The target was a head-tail adaptor protein from Hyphomicrobiales, possibly a single domain of it.

Target sequence: MTIGQMQELVVPEQYVAGGDDGYGNPGPGIWTGVEAWARIQPLKGSETVIAARLSGKQPVVIHLRWTPDLSDMTTAWRVRHADSGVIYDIKSVANMDEKREFLELLAERIT

Starting nanobody, numbered sequentially along the chain: QVQLVESGGRLVQTGGSLRLSCAASGDTSNIDLMGWFRQAPGKEREFVAAIIISTGLPYYADSVAGRFTISRDNAKNTVALQMNSLKPEDTAIYYCAAESGKDYTNYYHYWGQGTQVTVSS

All structures and binding changes here were predicted by computer, and none was measured.

The first trial made the CDR1 swaps Leu33Gly + Gly35Leu in the nanobody. Leu33 had rested against Ile50, Arg53 and Leu54 on a target helix, while Gly35 only grazed that Leu54. Predicted binding was sharply reduced, and no reliable pose emerged. Removing a hydrophobic contact and crowding a nearby glycine site were both plausible causes.

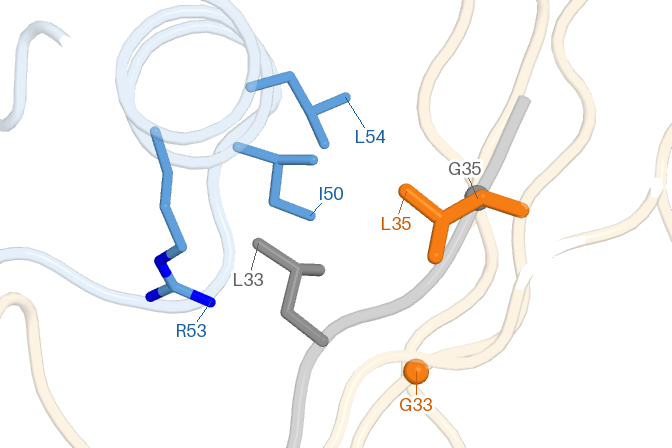
Leu33Gly + Gly35Leu by target Ile50, Arg53 and Leu54, with old side chains in gray, new ones in orange and target residues in blue. These views use one predicted model apiece and draw its polar contacts as dashes; the description keeps to bonds found in a majority of the models.

Trial 2 tested Leu33Phe alone, against the same stretch of target helix. The variant was expected to be a much weaker binder and could not be placed with confidence. Phenylalanine is hydrophobic too, so the problem was probably the size and shape of its rigid ring.

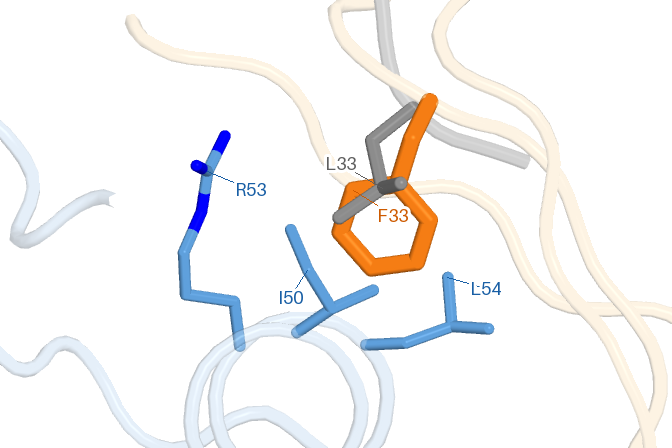
Leu33Phe overlaid on the earlier pose, beside target Ile50, Arg53 and Leu54.

Trial 3 combined Ile52Asp + Thr105Ile. Ile52 in CDR2 had only brushed target Ile50, and Thr105 in CDR3 had sat against target His81 and Ser84. Predicted binding was improved, and this became the baseline.

Asp52 made no lasting contact, but Ile105 nestled among target Ile40, His81, Val86 and Tyr88 and formed a backbone hydrogen bond with target Arg109. Elsewhere, binder Asp32 gained a salt bridge to target Arg53, while binder Tyr104 lost its backbone hydrogen bond to target Tyr88. A greasier side chain on this largely hydrophobic strand surface was an appealing explanation, though neither swap was tested alone.

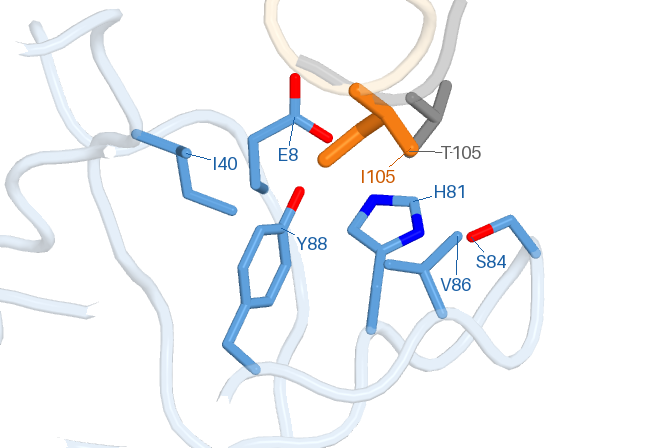
Thr105Ile among target Ile40, His81, Ser84, Val86 and Tyr88.

Next came Leu33Asp + Ala97Ile + Asn106Glu. Leu33 lay on the target helix, Ala97 in CDR3 had packed against target Leu54 in the starting design, and Asn106 just reached target Arg109. The set was predicted to be severely damaging, with no trustworthy pose. A charge on the hydrophobic patch or extra bulk at 97 could have been responsible.

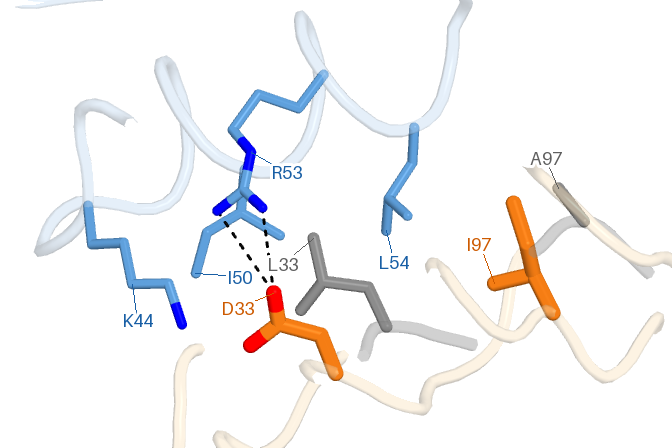
Leu33Asp and Ala97Ile near target Ile50, Arg53 and Leu54.

Trial 5 paired Leu33Ile + Tyr107Arg. Leu33 had its usual helix contacts, and Tyr107 in CDR3 lay against target Pro42 and Gln58, with a backbone hydrogen bond to the latter. Predicted binding was essentially unchanged, so the baseline stayed.

Ile33 touched the same residues as leucine, suggesting that a similarly sized aliphatic group could do the job. Arg107 still met target Gln58, but sat near the like charge of target Arg53, whose salt bridge with binder Asp32 disappeared.

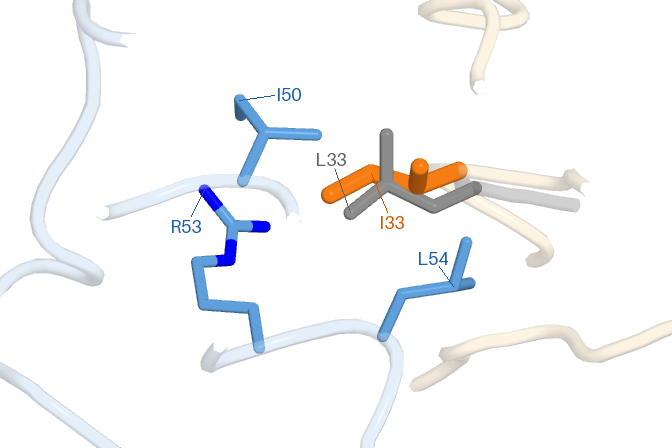
Leu33Ile against target Ile50, Arg53 and Leu54.

In trial 6 the swaps were Gly35Pro + Glu99Leu + Tyr104Arg. Gly35 was just within reach of target Leu54. In CDR3, Glu99 formed a salt bridge with target Arg53 and Tyr104 leaned on target Glu8. Together they were predicted to destabilize the complex greatly, and no dependable pose was found. Leucine could not preserve the salt bridge and proline may have strained the backbone, but the effects could not be separated.

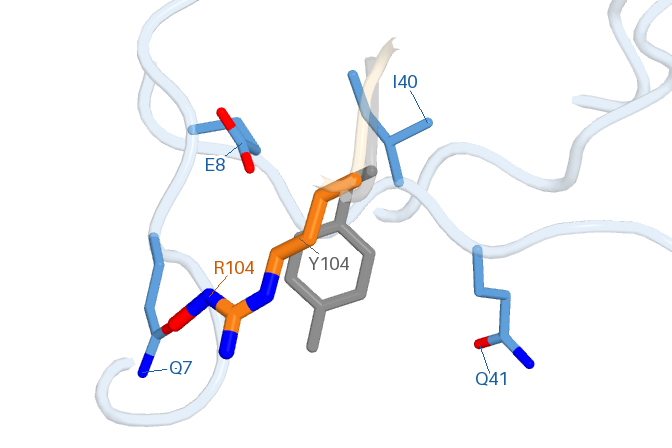
Tyr104Arg near target Gln7, Glu8, Ile40 and Gln41.

Trial 7 brought in Leu33Lys + Ala50Ser + Ala98Glu. Beside Leu33's helix contacts, Ala50 in CDR2 lightly touched target Ile50 and Leu54, and Ala98 in CDR3 skimmed the same Leu54. A far weaker binder was expected, and its placement was uncertain. All three swaps added polarity around a hydrophobic patch, and the lysine may also have been repelled by target Arg53.

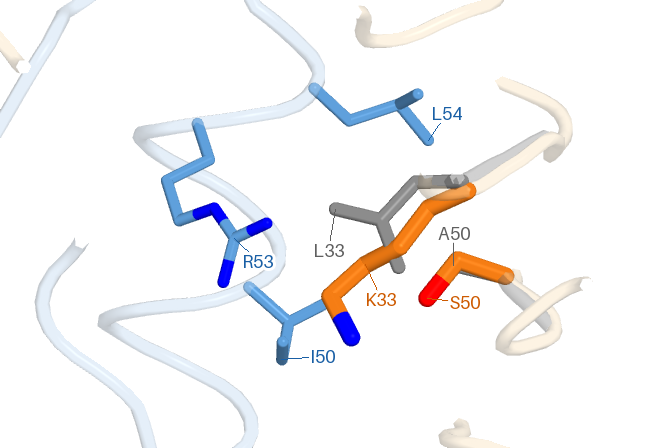
Leu33Lys and Ala50Ser superimposed on the earlier pose, by target Ile50, Arg53 and Leu54.

Trial 8 used Asp32Met + Tyr107Arg, replacing the CDR1 salt bridge partner of target Arg53 and the tyrosine on target Pro42 and Gln58. The pair was predicted to be tolerated, with no clear gain, and was not kept. Met32 hardly reached target Arg53, while Arg107 rested on target Pro42, again close to that arginine's positive charge. As in trial 5, the Asp32 salt bridge appeared dispensable.

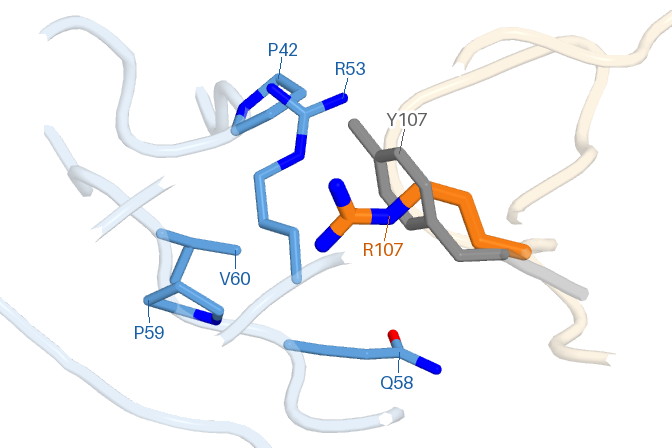
Tyr107Arg near target Pro42, Arg53 and Gln58.

Leu33Asp + Tyr59Phe followed in trial 9. Leu33 spanned target Ile50, Arg53 and Leu54, and Tyr59 in CDR2 also touched that Ile50. Predicted binding was reduced.

Asp33 stayed against target Ile50 and Leu54 but lost Arg53, despite their opposite charges. Phe59 spread across target Gly45, Ser46, Glu47 and Ile50. New contacts also appeared from binder Ala50 to target Ile50, Glu99 to target Leu54, and Tyr107 to the target Arg53 backbone. The cost of holding a carboxylate against hydrophobic side chains may have outweighed these additions, although the lost tyrosine hydroxyl could also have mattered.

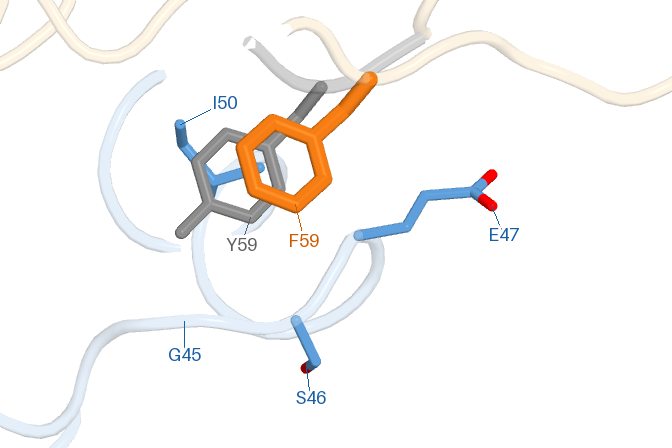
Tyr59Phe beside target Gly45, Ser46, Glu47 and Ile50.

Trial 10 put two acids into CDR3 with Asn106Asp + Tyr107Glu. Asn106 had been at the fringe of target Arg109, and Tyr107 on target Pro42 and Gln58. This was predicted to destabilize the complex, and the pose was unreliable. Since arginine had been accommodated at 107, losing the ring alone seemed an insufficient explanation. The shorter side chain or the adjacent negative charges were likelier causes.

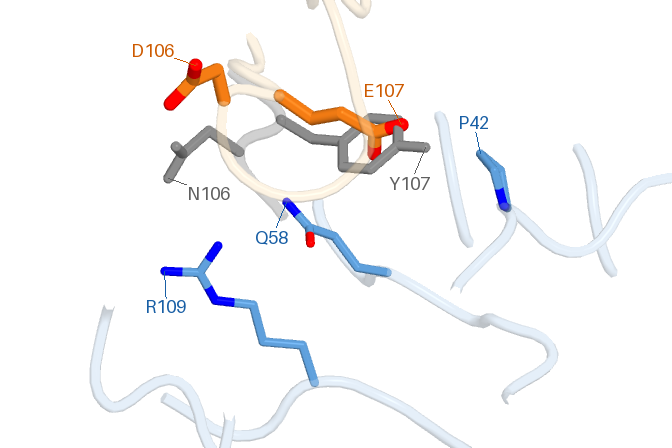
Asn106Asp + Tyr107Glu near target Pro42, Gln58 and Arg109.

Trial 11 tried Gly35Leu + Tyr104Leu + His109Gln. Gly35 bordered target Leu54 and Tyr104 touched target Glu8. His109 in CDR3 lay along target Leu54, Ser55 and Gly56, hydrogen bonding to the Leu54 backbone. The combination was predicted to be highly damaging and gave no credible pose. It shared Gly35Leu with trial 1, which cast suspicion on bulk at 35 without proving it.

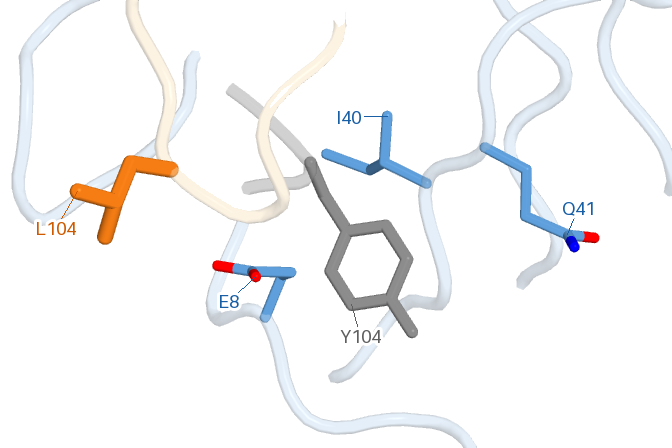
Tyr104Leu laid onto the earlier pose, near target Glu8, Ile40 and Gln41.

Trial 12 consisted of Gly35Ser + Glu99Asp, at the glycine next to target Leu54 and the glutamate paired with target Arg53. Predicted binding was greatly reduced, with no convincing arrangement of the chains. Aspartate kept the charge but may have been too short for the salt bridge, or position 35 may have had no room even for serine.

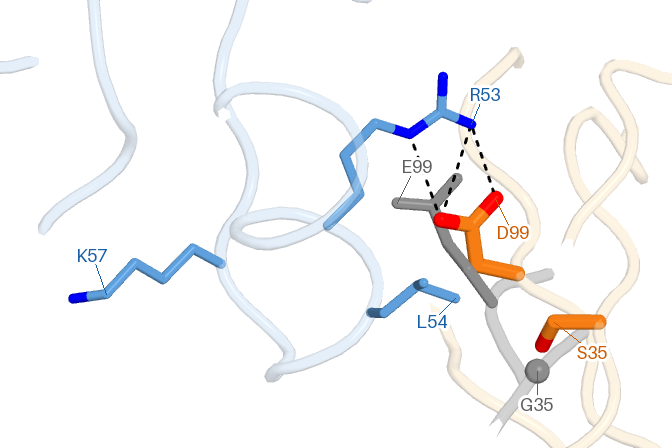
Gly35Ser + Glu99Asp by target Arg53, Leu54 and Lys57.

Trial 13 made Ala50Thr + Tyr104Leu + Tyr107Phe. Ala50 had slight contact with target Ile50 and Leu54, Tyr104 met target Glu8, and Tyr107 covered target Pro42 and Gln58. This variant was expected to be a much weaker binder and lacked a reliable pose. Threonine might have crowded the helix, or leucine might have suited the acidic neighbor poorly, but no contacts were available to decide.

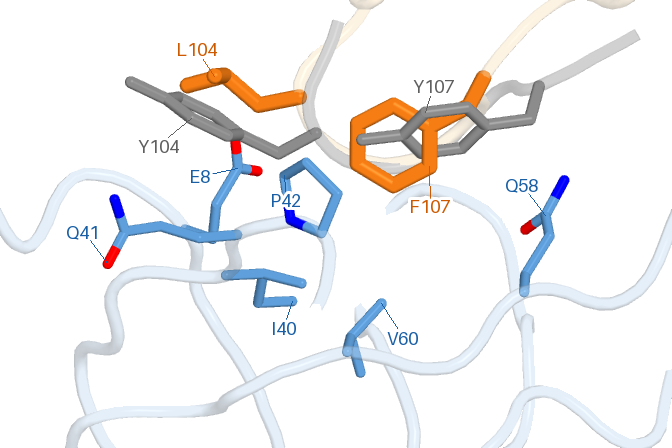
Tyr104Leu and Tyr107Phe near target Glu8, Ile40, Pro42 and Gln58.

Ile105Arg was the only swap in trial 14, at the residue seated on target Ile40, His81, Val86 and Tyr88. It was predicted to be damaging. Arg105 made a salt bridge with target Glu8 and kept both the contact with target His81 and the backbone hydrogen bond to target Arg109, but left the other strand residues behind. An exposed ion pair apparently did not repay the lost hydrophobic packing, which supported a role for isoleucine in trial 3.

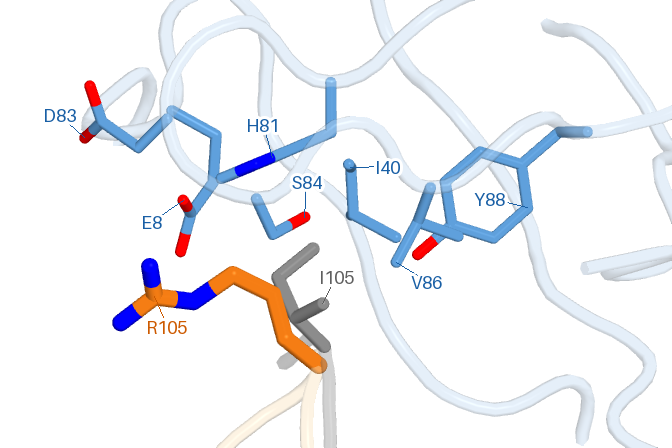
Ile105Arg among target Glu8, Ile40, His81, Val86 and Tyr88.

Trial 15 combined Gly35Glu + Tyr104Trp + Ile105Val, at residues facing target Leu54, target Glu8 and the hydrophobic strand patch, respectively. The swaps were predicted to destabilize the complex severely, leaving its geometry uncertain. A charge at 35, a larger ring at 104 and a shorter reach at 105 could each have contributed.

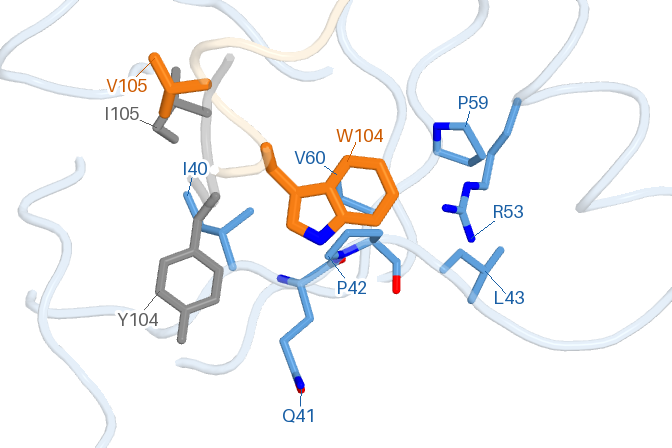
Tyr104Trp and Ile105Val overlaid on the earlier pose, near target Ile40, Gln41, Pro42 and Val60.

Trial 16 tested Tyr104Ser, replacing the ring that leaned on target Glu8. The result was expected to be a stronger binder and became the new baseline.

Ser104 stayed against target Glu8 and added a hydrogen bond to it. Meanwhile, binder His109 moved its hydrogen bond from the backbone of target Leu54 to that of Arg53 and let go of target Ser55. A small hydroxyl side chain probably fitted the carboxylate better than a bulky one. Arginine, leucine and tryptophan at 104 had only appeared alongside other swaps, so their own effects remained unknown.

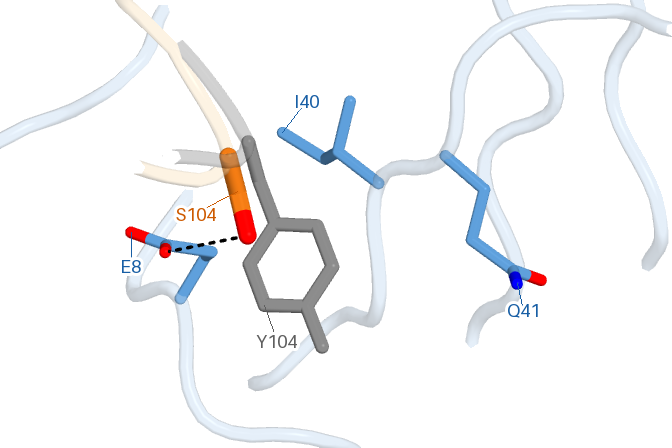
Tyr104Ser near target Glu8, Ile40 and Gln41.

Trial 17 made His109Asn, where histidine now hydrogen bonded to the target Arg53 backbone and touched target Gly56. Predicted binding was reduced. Asn109 kept both interactions and also bonded to the target Leu54 backbone, so the contacts did not explain the loss.

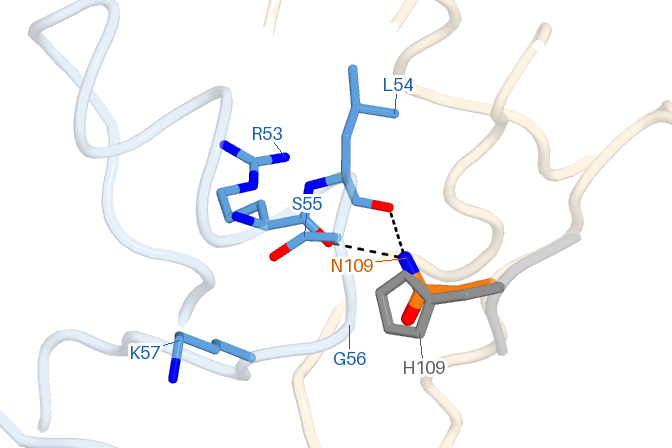
His109Asn alongside target Arg53, Leu54, Ser55 and Gly56.

Trial 18 introduced Ser54Asp + Ser100Ala + Lys102Leu, the first in CDR2 and the others in CDR3. None of the old residues had a persistent target contact. The set was predicted to be advantageous and was carried forward. The new residues made no lasting contact either, so any benefit from loop shape or overall charge was conjecture, and no single swap could be credited.

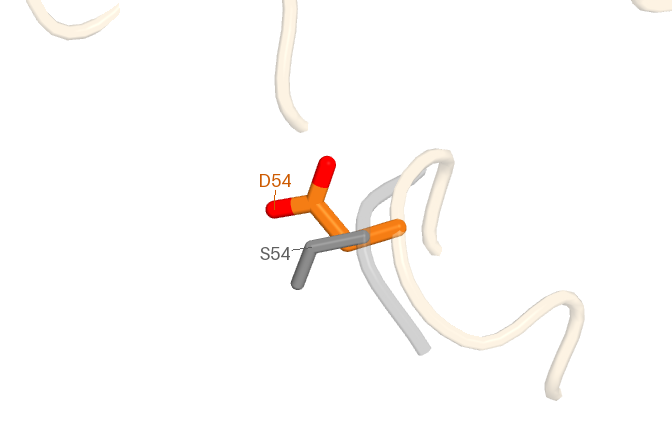
Ser54Asp on the nanobody, with no target residue close enough to be drawn.

That design was the best overall, carrying Ile52Asp + Ser54Asp + Ser100Ala + Lys102Leu + Tyr104Ser + Thr105Ile. Its predicted binding was greatly improved over the start, with moderate confidence in the modelled interface.

Final sequence: QVQLVESGGRLVQTGGSLRLSCAASGDTSNIDLMGWFRQAPGKEREFVAAIDIDTGLPYYADSVAGRFTISRDNAKNTVALQMNSLKPEDTAIYYCAAEAGLDSINYYHYWGQGTQVTVSS

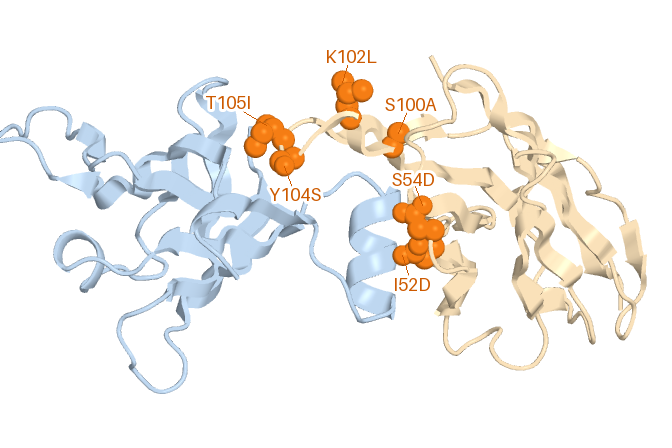
The whole final complex, with the target in pale blue, the binder in pale orange and side chains that differ from the start as orange spheres.

Taken together, the predictions favored hydrophobic cover for the target helix around Ile50 and Leu54, with leucine or isoleucine at binder position 33. Framework Phe37, Phe47 and Trp111, never varied, lined the same helix along with binder Tyr59. Target Arg53 paired with binder Glu99 and Asp32, of which Asp32 appeared replaceable. At the end of the helix, histidine was preferred to asparagine at binder position 109.

On the target's strands, the predictions favored isoleucine at binder position 105, against target His81 and Val86, and a small polar serine at 104, beside target Glu8. Binder Tyr107 covered target Pro42 and Gln58, though arginine was tolerated there in combination.

The swaps to avoid were phenylalanine at 33 and arginine at 105, along with asparagine at 109. Charges at 33, paired acids at 106 and 107, and any replacement of Gly35, Ala50 or Glu99 also looked risky, although that evidence came only from combined swaps. Extra salt bridges or hydrogen bonds did not guarantee better predicted binding, particularly when hydrophobic packing was given up for them.